# Designing a minibinder for a lasso peptide biosynthesis B2 protein

The target is a lasso peptide biosynthesis B2 protein from Alphaproteobacteria.

Target sequence: MRASQVLEMLPFRWHLWIVARYLPVLAKRSPLKRLLDFATPARTVPAYEALSAEVILQAVTEVTARPLRMRGRRCLREGLLAFRFLSLAGYRPVLHFGLLPDTARSDHPRAHCWVDLDGRTVLNPATVRTVELFSYNGQGVGSAPEGLRFEDADA

Starting binder sequence: QEEEEELSEEEFELMDEFFKENPEGRKIGYAMAQAIFMDGDTSMRKEFKKLRELFLEKIKEREREEEEQ

All structures and binding effects described here are computed predictions, and none has been measured.

## Round 1: R26K

What happens when lysine replaces arginine in the binder's second helix? The change is computed to be neutral, so the starting design remains the parent, the best design so far.

R26 hydrogen-bonds to the backbone of target S135, whereas K26 finds no lasting partner. That bond appears dispensable.

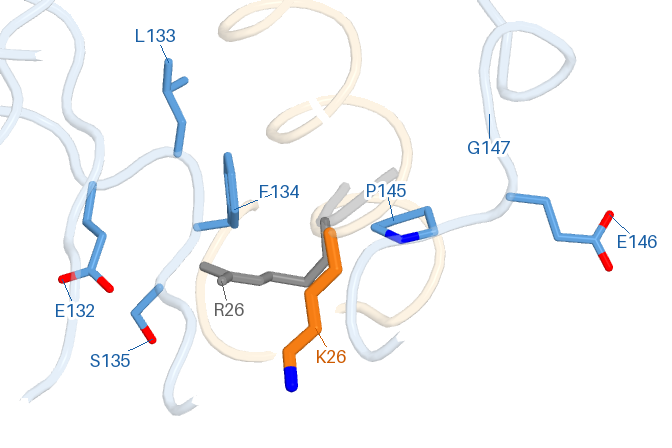
R26K near target L133, F134 and S135, with the old side chain gray, the new one orange and target residues blue. The close-ups each come from a single predicted structure, whose polar contacts are dashed; the discussion ignores those that don't recur across predictions.

## Round 2: F12M/D16H/F19W

How does the first helix take methionine, histidine and tryptophan together? The set is computed to make little difference and is not kept.

M12 preserves the packing of F12 against target P101 and R129 through V131, suggesting that a flexible nonpolar chain can replace the ring. H16 gives up a hydrogen bond to the backbone of target E132, while the larger W19 trades target V131 for E132 and F134 and bonds to the L133 backbone. Gains and losses may cancel.

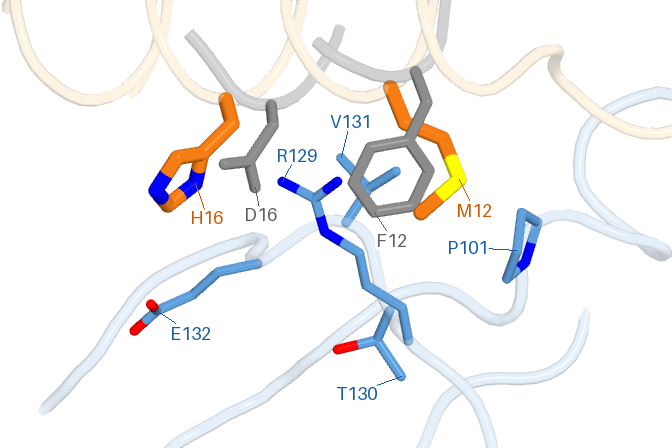
F12M and D16H beside target P101 and R129 through E132.

## Round 3: Q34Y/M38F/R52S

What follows from two new rings in the second helix and a serine in the third? This combination is computed to be strongly unfavorable, and the parent stands.

No reliable binding arrangement emerges. In the parent, Q34 bonds to the backbone of target L32, M38 nestles against target A27, P31, L32 and L35, and R52 holds target R105. Rigid rings may crowd the first patch, and serine may be too short for the second, but their effects cannot be separated.

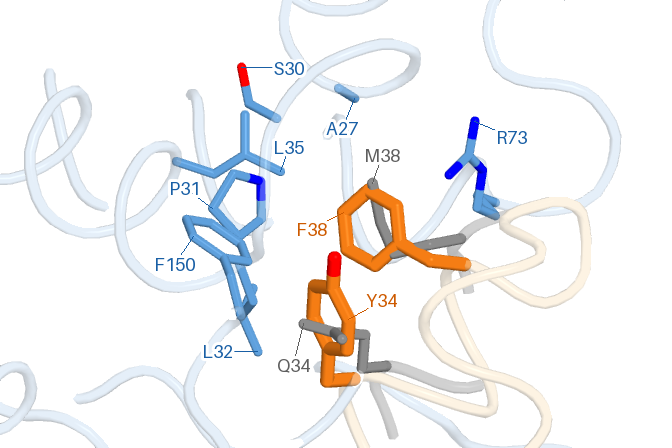
M38F and Q34Y near target A27, P31, L32 and L35.

## Round 4: F12L/R26K/Y30F

How do three conservative changes across the first two helices fare? Their joint effect is computed to be neutral, leaving the parent in place.

L12 keeps target P101 and R129 but loses T130 and V131, and K26 again lacks a partner. F30 has no hydroxyl and drops the hydrogen bond to the backbone of target K33, yet packs against that residue as well as L32 and F134. Binder D16 gains a salt bridge to target R129, perhaps offsetting the losses.

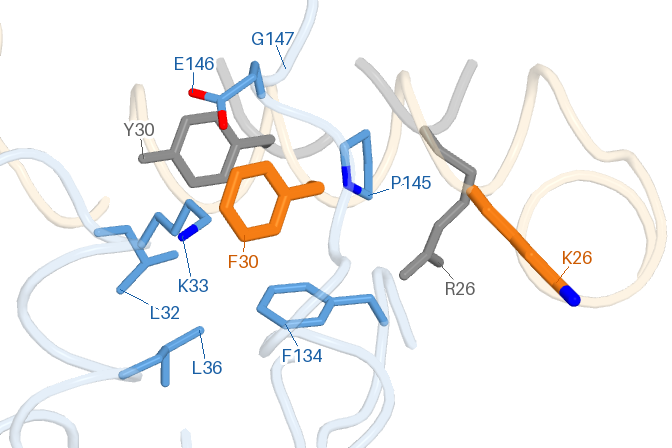
Y30F and R26K with target L32, K33, F134 and P145.

## Round 5: Y30N

What does asparagine do at the same second-helix position? It is computed to be unfavorable and is discarded.

N30 still touches target F134 but loses both the packing on L32 and the bond to K33. Since F30 is tolerated without that bond, the large nonpolar ring is probably what matters.

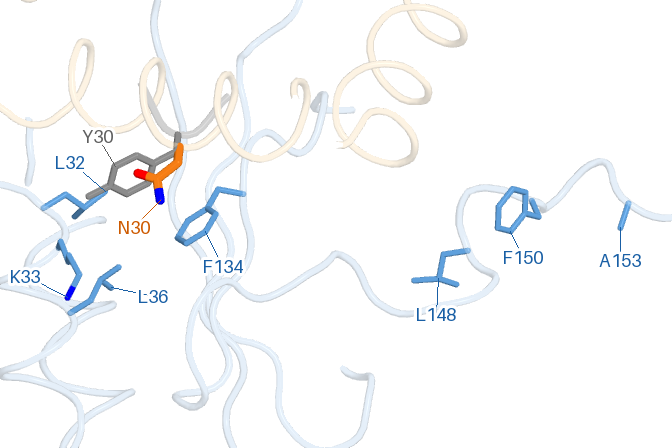
Y30N near target L32, K33 and F134.

## Round 6: G29S/A33G/D39W

What if two small second-helix residues change while the following loop gains tryptophan? The result is computed to be unfavorable, so the parent stays.

The variant has no dependable placement on the target. In the parent, G29 grazes target L133 and F134, D39 grazes target R73, and A33 rests on target F97 and F134. Glycine removes that methyl group and may loosen the helix, although either companion could also be responsible.

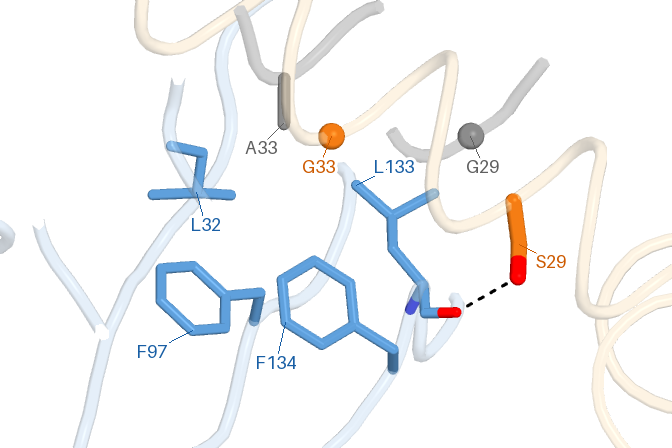
A33G and G29S facing target F97, L133 and F134.

## Round 7: F12Y/M15E/F48K

How does the binder respond to more polar side chains in its first and third helices? The trio is computed to be unfavorable and is dropped.

Y12 keeps most of the old packing. E15 puts a charge where methionine met nonpolar target V131, a plausible cost. K48 retains target P109 and adds a bond to the D107 backbone, but binder E11 loses its salt bridge to target R105.

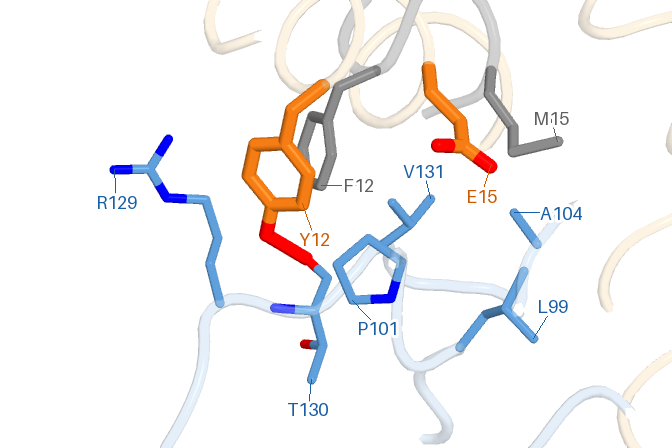
F12Y and M15E beside target P101, R129 and V131.

## Round 8: E9Q

What is the effect of removing this first-helix charge? E9Q is computed to be neutral and is not adopted.

A salt bridge to target R129 becomes a hydrogen bond, so a polar partner seems sufficient here.

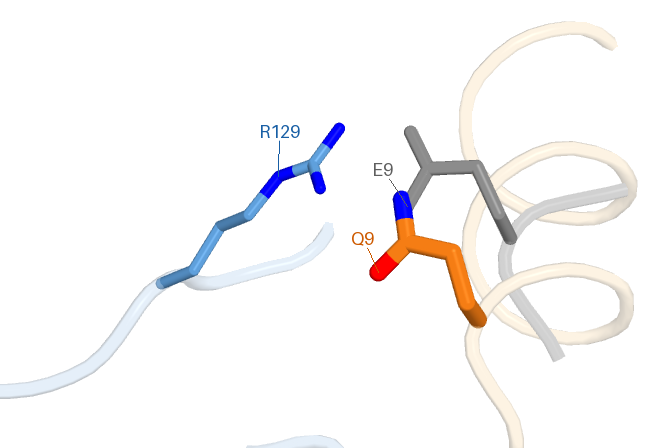
E9Q next to target R129.

## Round 9: L7V

What does a shorter, branched side chain do in the loop before the first helix? L7V is computed to be favorable, and this design becomes the parent.

V7 keeps target P101 and gives up A104, while its backbone forms hydrogen bonds with target D102 and R129. Binder E5 also pairs its backbone with target D102, and E4 settles against target T103. Valine suits extended backbones, which may help this loop lie along the target.

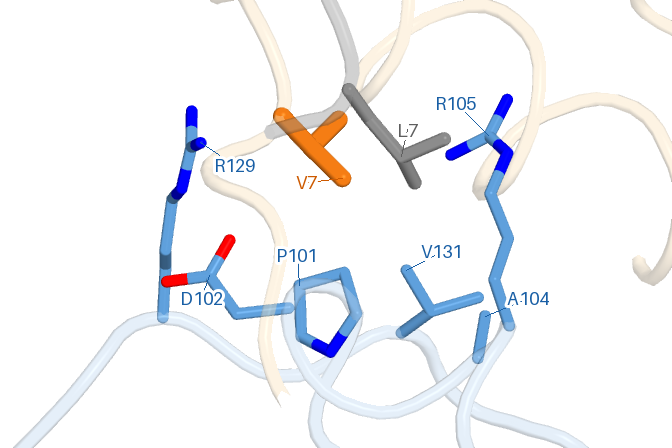
L7V among target P101, D102, A104 and R129.

## Round 10: E6D/A33V/I36V

How does a shorter acid in that loop combine with two valines in the second helix? Together they are computed to be unfavorable, and the L7V parent remains.

Where E6 only brushes target D102, D6 brings a like charge close to it, and the backbone pairing of binder E5 disappears. V36 keeps target A111 but loses P109. V33 adds target L32 and L133 to the neighbors alanine had, though touching more residues need not mean fitting better.

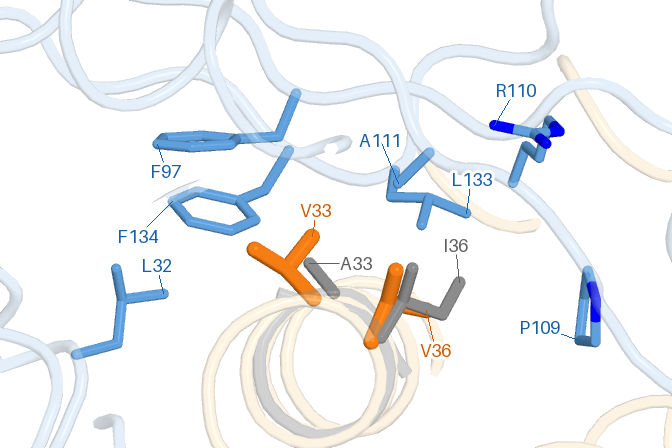
A33V and I36V with target F97, P109, A111 and F134.

## Round 11: E4Y/F12Y/L56F

What comes of aromatic changes in the opening loop, first helix and third helix? The net effect is computed to be neutral, and none is retained.

Y4 adds target R110 to D102 and T103, Y12 adds a hydrogen bond to the backbone of target T130, and F56 extends from target R105 to A104. These extra contacts do not explain the unchanged result.

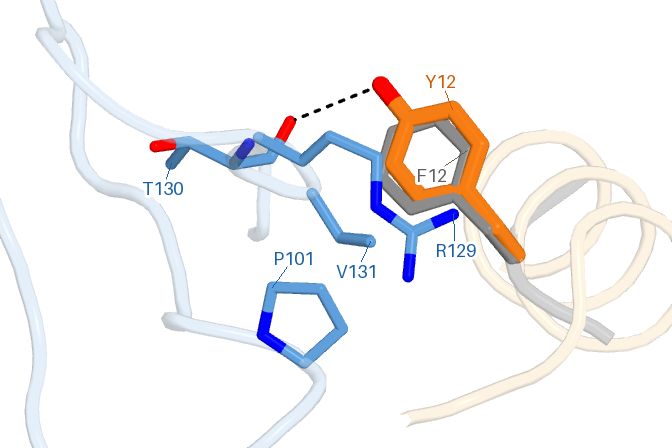
F12Y beside target P101, R129, T130 and V131.

## Round 12: G29A

What does one added methyl group do in the second helix? It is computed to have little effect, so the parent is unchanged.

A29 packs against target L133, which glycine hardly reaches. There seems to be room for alanine, with no clear reward on its own.

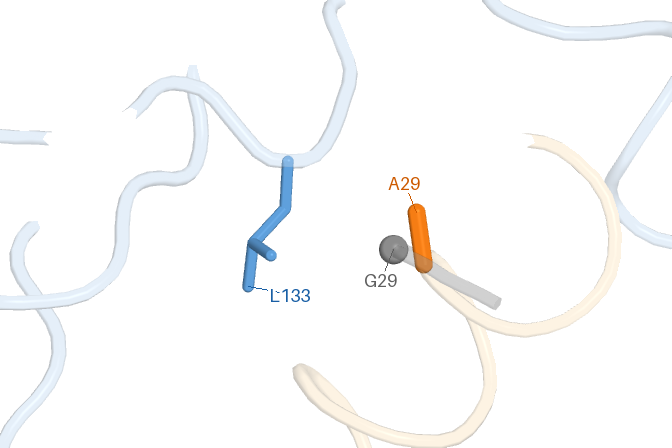
G29A next to target L133.

## Round 13: E3R/F37L/R52V

How does a charge reversal in the opening loop fare alongside smaller residues in the second and third helices? The set is computed to be unfavorable and is set aside.

Neither E3 nor R3 engages the target much. L37 keeps target L76, F97 and A111 but loses C75 and H112, suggesting an underfilled pocket. V52 forfeits arginine's packing on target R105, its bond to the S106 backbone and its salt bridge to D107. Either loss could matter.

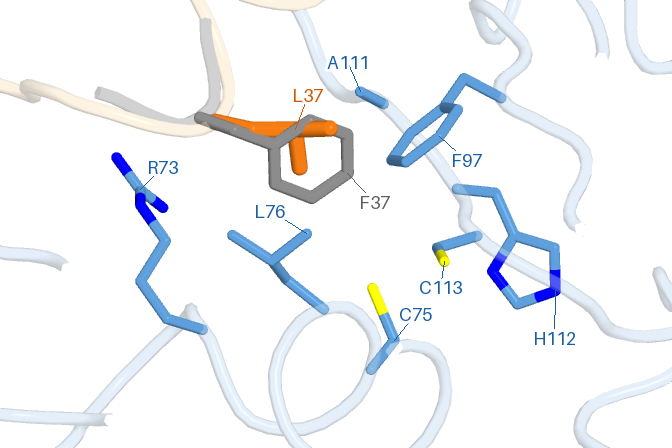
F37L among target C75, L76, F97, A111 and H112.

## Round 14: F12Y/D39L/K49R

What happens when the first-helix tyrosine joins a loop leucine and a third-helix arginine? This grouping is computed to be neutral and is not carried forward.

Y12 again bonds to the backbone of target T130. Position 39 has no persistent contact before or after, and R49 loses lysine's faint touch on target D107. Another neutral set containing Y12 suggests that the trouble in round 7 lay with its companions.

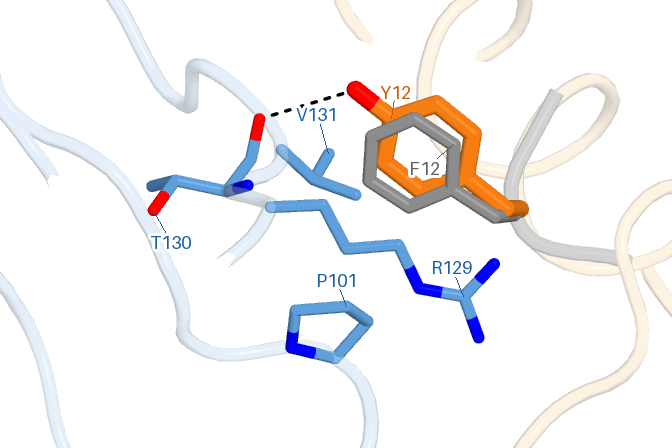
F12Y with target P101 and R129 through V131.

## Round 15: E6P/G29A/F48Y

What results from proline in the opening loop, alanine in the second helix and tyrosine in the third? The combination is computed to be favorable, and all three changes enter the new parent.

Y48 keeps the ring against target P109 and adds a hydrogen bond to the A104 backbone, presumably through its hydroxyl. P6, like E6, scarcely meets target D102, but it removes a negative charge and may stiffen the loop. A29 again rests on target L133. It was neutral alone, which points toward the other two changes without singling out either.

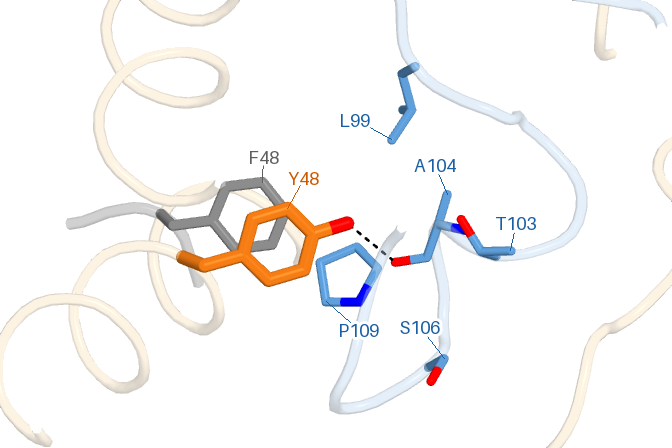
F48Y near target A104, S106 and P109.

## Round 16: V7Y/R26N/F37E

How does a loop tyrosine fare with asparagine and glutamate in the second helix? These changes are computed to be strongly unfavorable, and the parent is kept.

No convincing complex is predicted. The parent's F37 fills a largely nonpolar pocket that includes target C75, L76, F97 and A111, where burying a charge would probably be costly. Y7 may also disturb the loop at target P101 and D102, and N26 replaces an arginine that now leans on target P145.

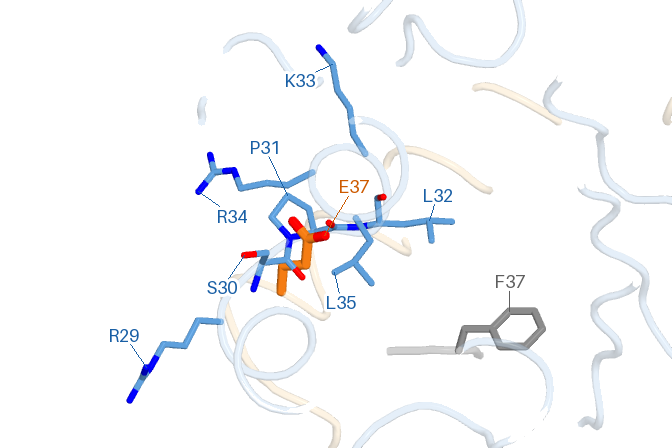
F37E, with the variant overlaid on the parent's pose, shown with target R29 through L35.

## Round 17: E4Q/A33R/G40S

What if the second helix gains an arginine while two loop residues change? The outcome is computed to be strongly unfavorable, so nothing is carried forward.

The binder's position becomes uncertain. In the parent, A33 sits against target F134, where a long, charged side chain is unlikely to fit. Q4 also cannot reproduce the salt bridge from E4 to target R110, while G40 has no regular contact to lose. Arginine is the likeliest cause, though it is not tested alone.

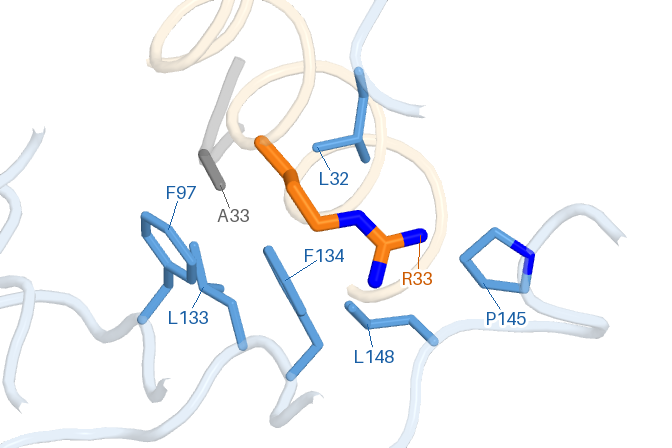
A33R near target F97, L133 and F134.

## Round 18: E4Y/Y30F/D39G

How do a tyrosine in the opening loop, a phenylalanine in the second helix and a glycine after that helix work together? They are computed to be favorable, and all three are kept.

F30 loses target F150 and the bond to K33, but keeps L32 and F134 and adds packing on K33, L36 and V141, a mostly nonpolar setting that suits a plain ring. Y4 stays on target T103 without the salt bridge to R110. G39 makes no lasting contact but may ease the turn. Elsewhere, binder M15 reaches target P101 and binder F55 reaches target L99. E4Y and Y30F each appeared in neutral sets earlier, so the gain may depend on G39 or on context.

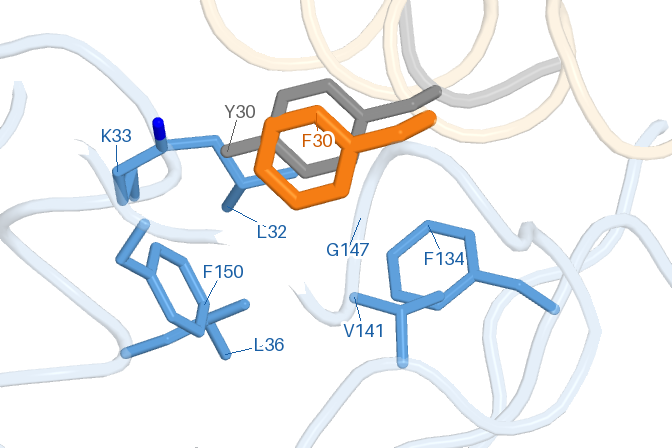
Y30F among target L32, K33, L36, F134 and V141.

## The resulting design

The best design carries E4Y/E6P/L7V/G29A/Y30F/D39G/F48Y. It is computed to be far more favorable than the start, with a confidently predicted interface.

Final binder sequence: QEEYEPVSEEEFELMDEFFKENPEGRKIAFAMAQAIFMGGDTSMRKEYKKLRELFLEKIKEREREEEEQ

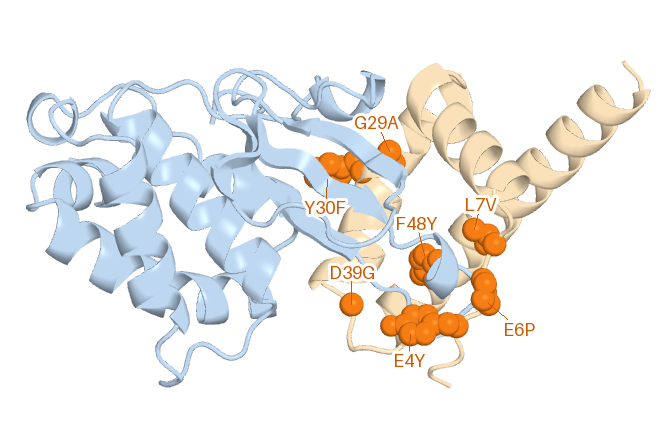
The whole final complex, with the target pale blue, the binder pale orange and side chains that differ from the start as orange spheres.

## What this target wants

The predictions favor a nonpolar face on the binder's second helix: an aromatic ring at 30 against target L32 and F134, alanine at 33, and phenylalanine at 37 in the pocket around target L76, F97 and A111. Binder Q34, I36 and M38 complete that face.

Around target P101 through P109, they favor valine at binder position 7, with the loop's backbone bonded to target D102, along with tyrosine at 48 and arginine at 52. Binder F12, M15 and F19 cover target V131 and its neighbors, and position 12 accepts several bulky, uncharged residues. The charge at 9 and the arginine at 26 appear optional.

The clearest change to avoid is a small polar residue at 30. The predictions also argue against charges at 15, 33 or 37, an aspartate at 6, new rings at 34 and 38, and short side chains at 52, although these warnings all come from changes made in groups.